Designing a nanobody against YhbY

An arginine on a helix of YhbY, a ribosome assembly RNA-binding protein from Gemmatimonadota, offers a binder both a positive charge and a long side chain to lean on. Our binder is a nanobody, and both chains are numbered sequentially, without an antibody scheme.

Target: MTTSPTTGKERAQLRAEANRLTATVHVGHQGADDSAVRSLDDVLRTQELVKVSLSKNAETNPKELARQLAVSTRSEVVQVIGRTATFYRHNPKLKRKDGVRPRV

Starting nanobody: QVQLQESGGGLVEAGGSLRLSCLGSGLTSSIDVVGWFRQAPGKEREFVASIPWSSGSTNYADSVKGRFTISRDNAKNTVYLQMSSLKPEDTAVYYCAGADDDDRLVWGQGTQVTVSS

In silico complex, binder last:
């Protein structure tokens, strides 16, 4: 099963919501290793929009690192600012009471 | 239109090897990261491996470490998954996915791998 890509309008809305988030996942100097991927995947199971802090020691620029994490977790990069990245993954099992992205 | 196309699947005996290919085609030349996933009947699609464009760390699911190798030929815009020591549990449809310049995911159509005991 595949999820349709977000639209430009949806992404703008997600970026606005991302500005209110605190990073809840940290990705260490090893980058997108199994530990990082599992940590992000675990949070994405319960939250559709997740902000991650990225170690400054990673050799890969933040955007490329974020893209590797997104591919590895079947999510989309919403925003990369400095050393943070915000990811979105639709979860049809989640109820919308938690303020997760509406359909547009 | 951006497209990824898998090839190289087939039927193989346990212990055997296959190499899968993921070719980027269509209107894009800039897919920065490619990953491989698989989906067995009745299961959710699961991560297998990923490779960044420029530098770096390939990443593997624990279940395939030491048996699968992801690699890239940038001149051919192709990513490979070399699978060795195949087990019946590796039977699945294998998909490649990549992130485009707009940070959206692009998926291939899948290639079937069947490992007989």

Nothing here has been made or tested; all structures and binding effects are predictions.

At the start, that arginine, the target's Arg67, pairs with the nanobody's Asp32 and Asp103. CDR2 meets the target's Glu64 and Gln68, while the framework and CDR3 cover its Val71 and Arg74. Each trial mutates the best design so far and is compared with it; only improvements carry forward.

1. If I introduce glutamate in place of Ala97, at the base of CDR3, does predicted binding go down? Result: Yes, it drops sharply, and no reliable complex emerges. The alanine only grazes the target's Val71. A longer, charged side chain probably cannot settle beside that nonpolar residue.

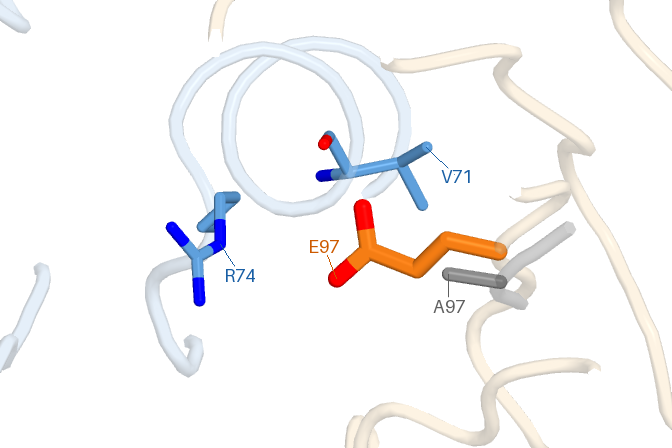
Glutamate in place of Ala97, near the target's Val71 and Arg74, with the old side chain gray, the new one orange and target residues blue. In every panel, a dashed line is a polar contact in that particular model; the text goes by what most predictions agree on, which may be fewer bonds.

2. Does glycine in place of Asp103, in CDR3, outperform the best design so far? Result: Yes, it is predicted to bind better, and it carries forward. The aspartate forms salt bridges with the target's Arg11 and Arg67 and rests on Val77. Glycine gives these up for a backbone-to-backbone hydrogen bond with Val77. Losing the side chain may let the loop approach that strand more closely.

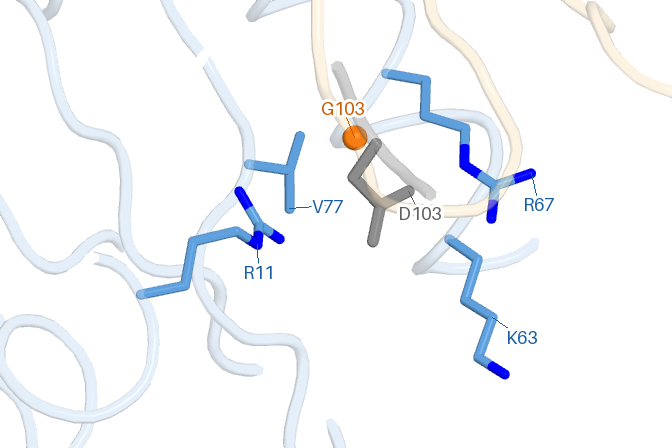
Glycine in place of Asp103, with the target's Arg11, Arg67 and Val77.

3. Is the variant with proline in place of Leu105, in CDR3, a stronger binder? Result: No, it is predicted to be far weaker, with no dependable pose. Leucine lies against the target's Val71, Arg74 and Ser75. Proline is shorter and restricts the backbone, so it probably cannot cover this patch.

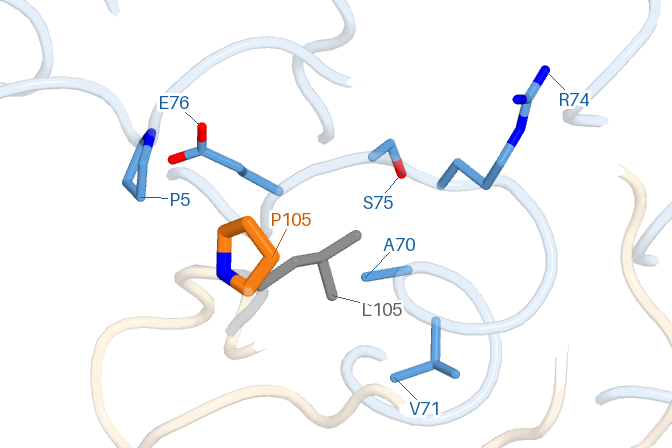
Proline in place of Leu105, with the target's Val71, Arg74 and Ser75.

4. Would you expect arginine in place of Gly103 to help this binder engage the target? Result: No, it should hinder engagement severely, and the modelled pose becomes uncertain. Glycine's backbone bonds to the target's Val77, and a long side chain may prevent that close approach.

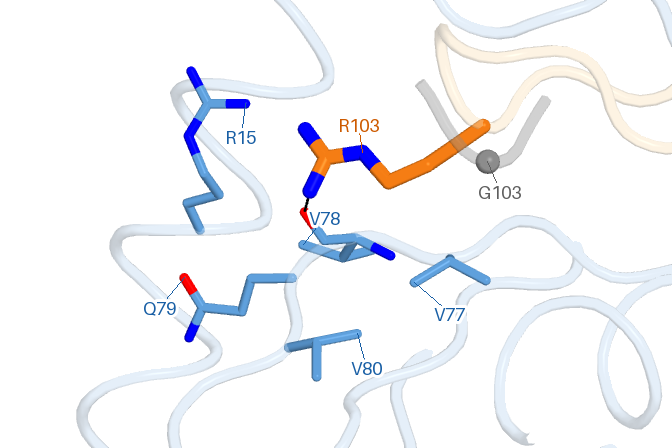
Arginine in place of Gly103, with the target's Val77, Val78 and Gln79.

5. So if I introduce glutamate in place of Gly35, in CDR1, does predicted binding go down? Result: Yes, steeply, leaving no trustworthy pose. Like Ala97, this glycine just brushes the target's Val71. Glutamate would likely crowd the valine and bury a charge.

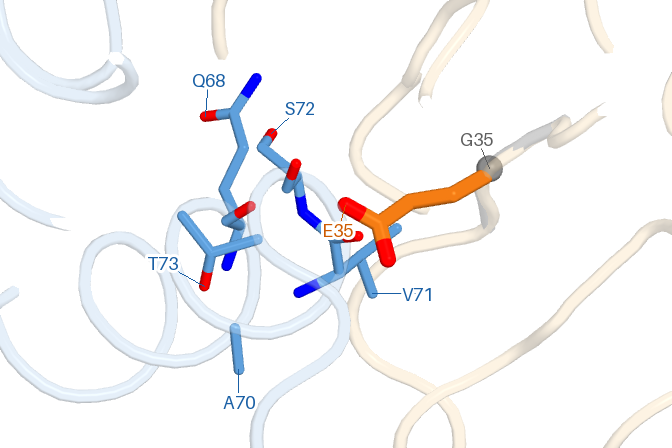
Glutamate in place of Gly35, laid onto the earlier pose near the target's Val71 and Ser72.

6. Does methionine in place of Gly103 outperform the best design so far? Result: No, it badly underperforms in predicted binding, without a convincing pose. Methionine is uncharged yet fares like arginine. Bulk is therefore the likelier obstacle to the backbone bond with the target's Val77.

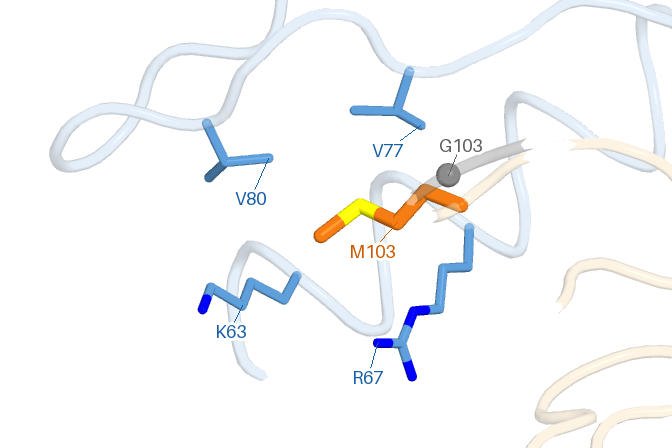
Methionine in place of Gly103, with the target's Arg67, Val77 and Val80.

7. Is the variant with alanine in place of Val33, in CDR1, and proline in place of Arg104, in CDR3, a stronger binder? Result: Yes, it is predicted to be much stronger, and both mutations carry forward. Alanine keeps contact with the target's Arg67 and Gln68 but leaves Val71. Proline still nestles against the target's Pro5, Arg11 and Glu76, losing a hydrogen bond to Thr6 but removing a positive charge beside Arg11. Less repulsion and a stiffer loop may help, though neither mutation can be credited alone.

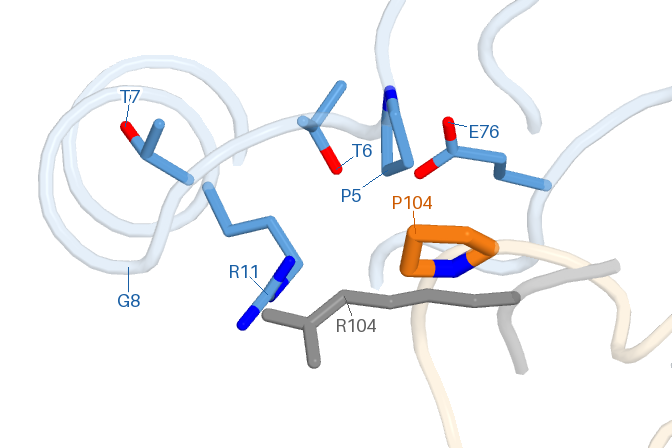
Proline in place of Arg104, with the target's Pro5, Thr6, Arg11 and Glu76.

8. Would you expect proline in place of Leu105 to help engagement in this updated design? Result: No, it should again hinder it greatly. Leucine now covers the target's Ala70, Val71 and Arg74, whereas proline merely skims Ser75. The nanobody's Gly103 also loses its bond to the target's Val77, suggesting a disturbance along the loop.

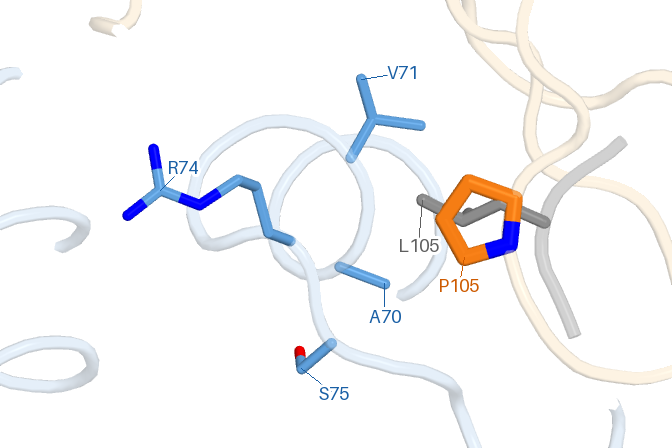
Proline in place of Leu105, with the target's Ala70, Val71, Arg74 and Ser75.

9. If I introduce glutamate in place of Ser50 and threonine in place of Ser57, both in CDR2, does predicted binding go down? Result: Yes, it falls heavily, and no credible pose remains. Ser50 hydrogen-bonds to the target's Gln68 and Ser72, and Ser57 uses its backbone to bond to Gln68. Glutamate may be too large for this polar spot, but the pair's effects cannot be separated.

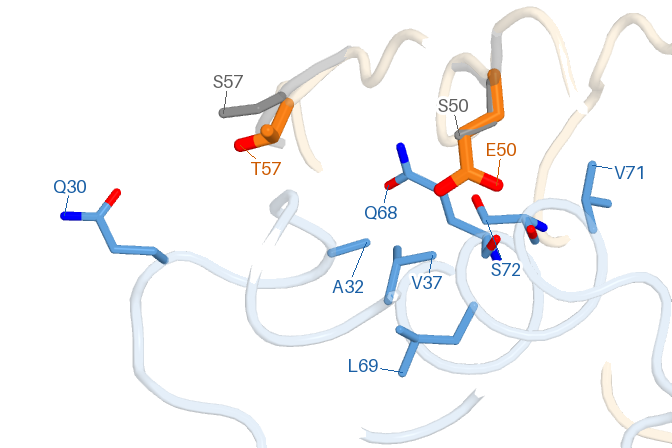
Glutamate in place of Ser50 and threonine in place of Ser57, laid onto the earlier pose near the target's Gln68 and Ser72.

10. Does phenylalanine in place of Ser57, together with serine in place of Gly98 in CDR3, outperform the best design so far? Result: No, they are predicted to perform alike, so neither mutation is kept. Position 57 retains its bond to the target's Gln68, plausibly because the backbone makes it. Serine, like the glycine before it, scarcely meets the target's Val71.

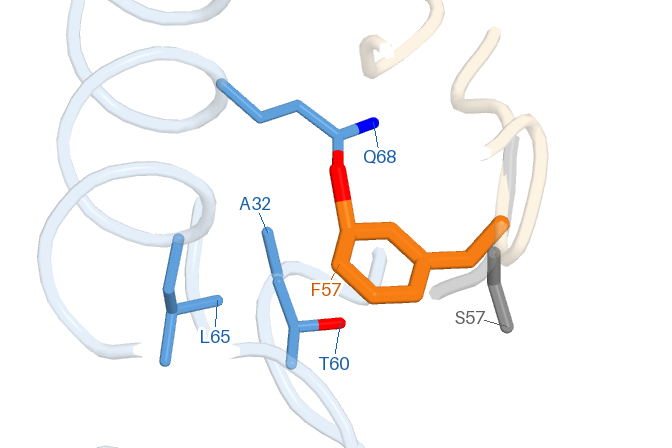
Phenylalanine in place of Ser57, with the target's Thr60, Leu65 and Gln68.

11. Is the variant with serine in place of Asp101, in CDR3, a stronger binder? Result: No, it is predicted to bind about as well, and the aspartate stays. Its salt bridge and backbone hydrogen bond to the target's Arg67 give way to a glancing contact. That loss may be cheap because the nanobody's Asp32 and Asp102 also pair with this arginine.

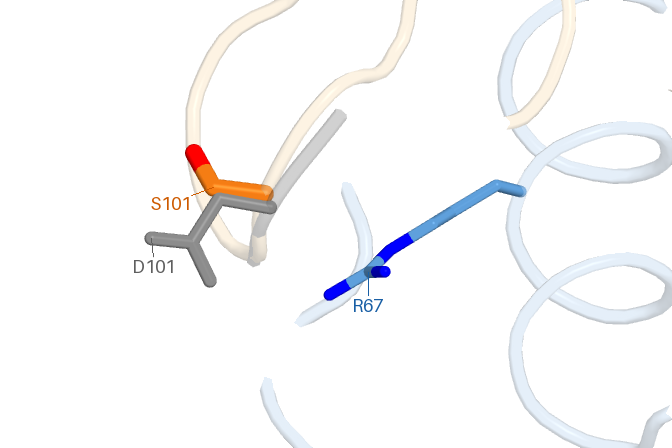
Serine in place of Asp101, with the target's Arg67.

12. Would you expect glycine in place of Pro104 to help this binder engage the target? Result: No, it should hinder engagement considerably. Proline fits against the target's Pro5, Arg11 and Glu76, while glycine only brushes Glu76. Both the ring's surface and its stiffness are probably missed.

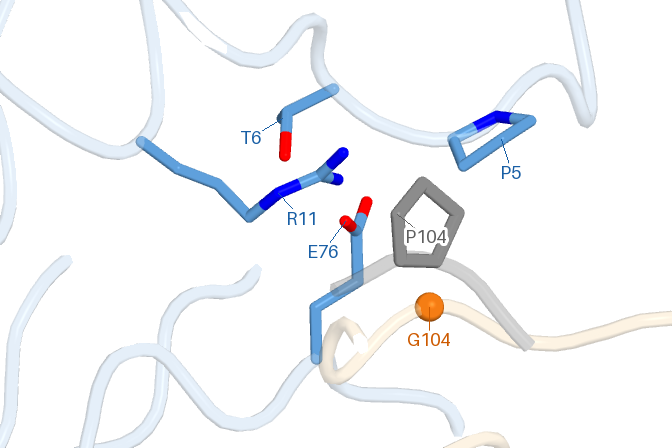
Glycine in place of Pro104, with the target's Pro5, Arg11 and Glu76.

13. So if I introduce aspartate in place of Asn59, in CDR2, does predicted binding go down? Result: Yes, it plunges, and the pose can no longer be trusted. Asparagine sits loosely by the target's Asp33 and Asp34, among other residues. Aspartate has nearly the same shape, which points to charge repulsion.

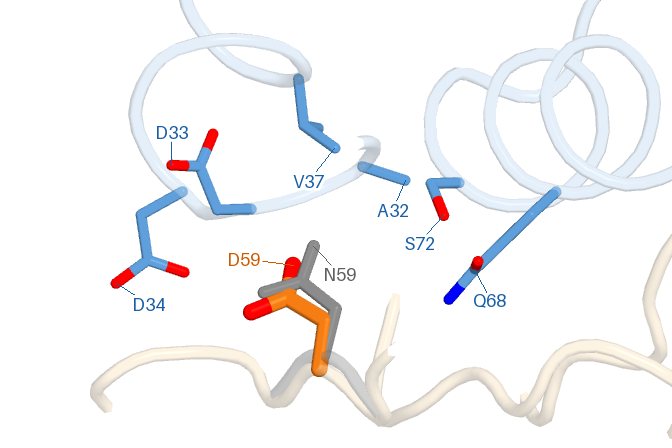
Aspartate in place of Asn59, laid onto the earlier pose near the target's Asp33 and Asp34.

14. Does asparagine in place of Pro104 outperform the best design so far? Result: No, its predicted binding is far poorer. Asparagine stays against the target's Pro5 and hydrogen-bonds to Thr6 and Arg11, but loses the packing on Arg11 and Glu76. New polar bonds apparently cannot replace the rigid ring's fit.

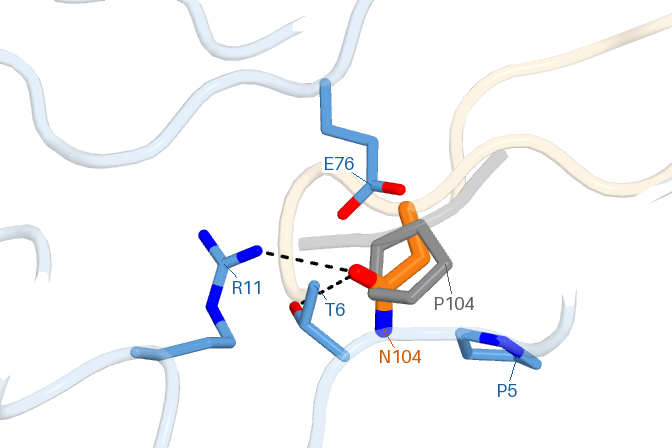
Asparagine in place of Pro104, with the target's Pro5, Thr6, Arg11 and Glu76.

15. Is the variant with threonine in place of Asn59 a stronger binder? Result: No, predicted binding is about equal, and the asparagine stays. Threonine hydrogen-bonds to the target's Gln68 and Ala32 backbone and rests on Asp33. These closer contacts do not explain the unchanged outcome, although tolerance of a neutral residue fits the charge argument.

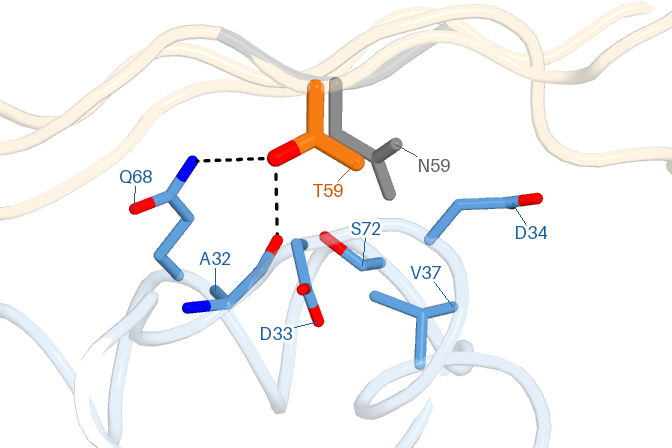
Threonine in place of Asn59, with the target's Ala32, Asp33 and Gln68.

16. Would you expect glutamate in place of Asp32, in CDR1, to help this binder engage the target? Result: Yes, it should help, and it is kept. Glutamate loses the salt bridge to the target's Arg67 and remains near the like-charged Glu64, but it lies against both and now reaches Lys63. The nanobody's Pro52 also regains contact with the target's Glu64. Broader packing may outweigh the lost ion pair.

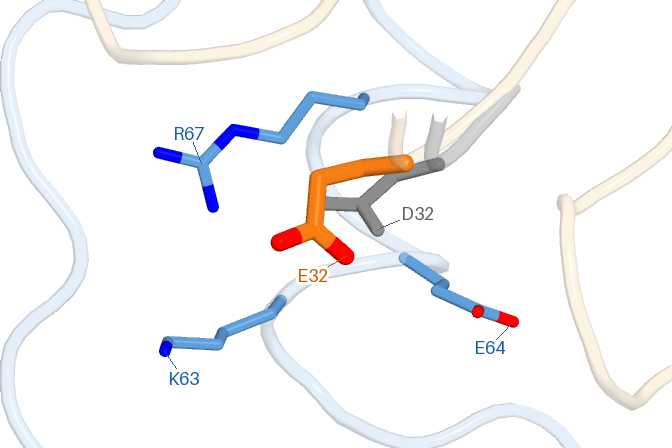
Glutamate in place of Asp32, with the target's Lys63, Glu64 and Arg67.

The best design overall carries Glu32, Ala33, Gly103 and Pro104. It has a confidently modelled interface and is predicted to bind far better than the starting nanobody.

Final nanobody: QVQLQESGGGLVEAGGSLRLSCLGSGLTSSIEAVGWFRQAPGKEREFVASIPWSSGSTNYADSVKGRFTISRDNAKNTVYLQMSSLKPEDTAVYYCAGADDDGPLVWGQGTQVTVSS

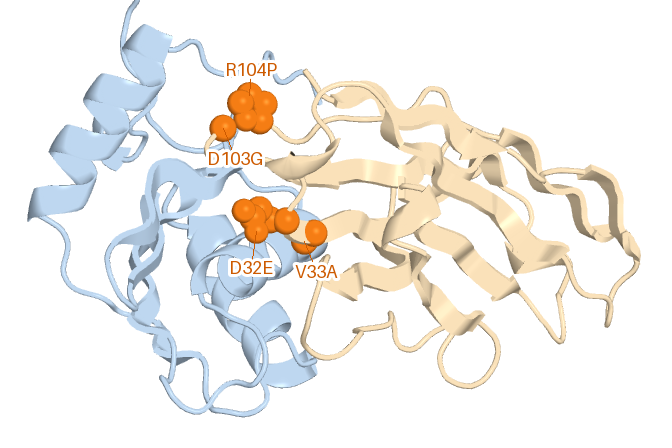
The whole final complex, with the target pale blue, the nanobody pale orange and side chains that differ from the start as orange spheres.

What does this target want? The predictions favor a closely fitted CDR3: glycine at 103 to pair with the backbone of the target's Val77, proline at 104 against its Pro5, Arg11 and Glu76, and leucine at 105 over its Ala70, Val71 and Arg74. In CDR1 they favor glutamate at 32 to reach the target's Lys63, with alanine at 33 supported only alongside Pro104. CDR2 serines supply hydrogen bonds to the target's Glu64, Gln68 and Ser72, and position 59 appears to need a neutral side chain.

The predictions argue against bulk at nanobody position 103, glycine or asparagine at 104, proline at 105, aspartate at 59, and glutamate at 35, 97 or possibly 50. On this charged surface, they often favor a close fit over an extra salt bridge.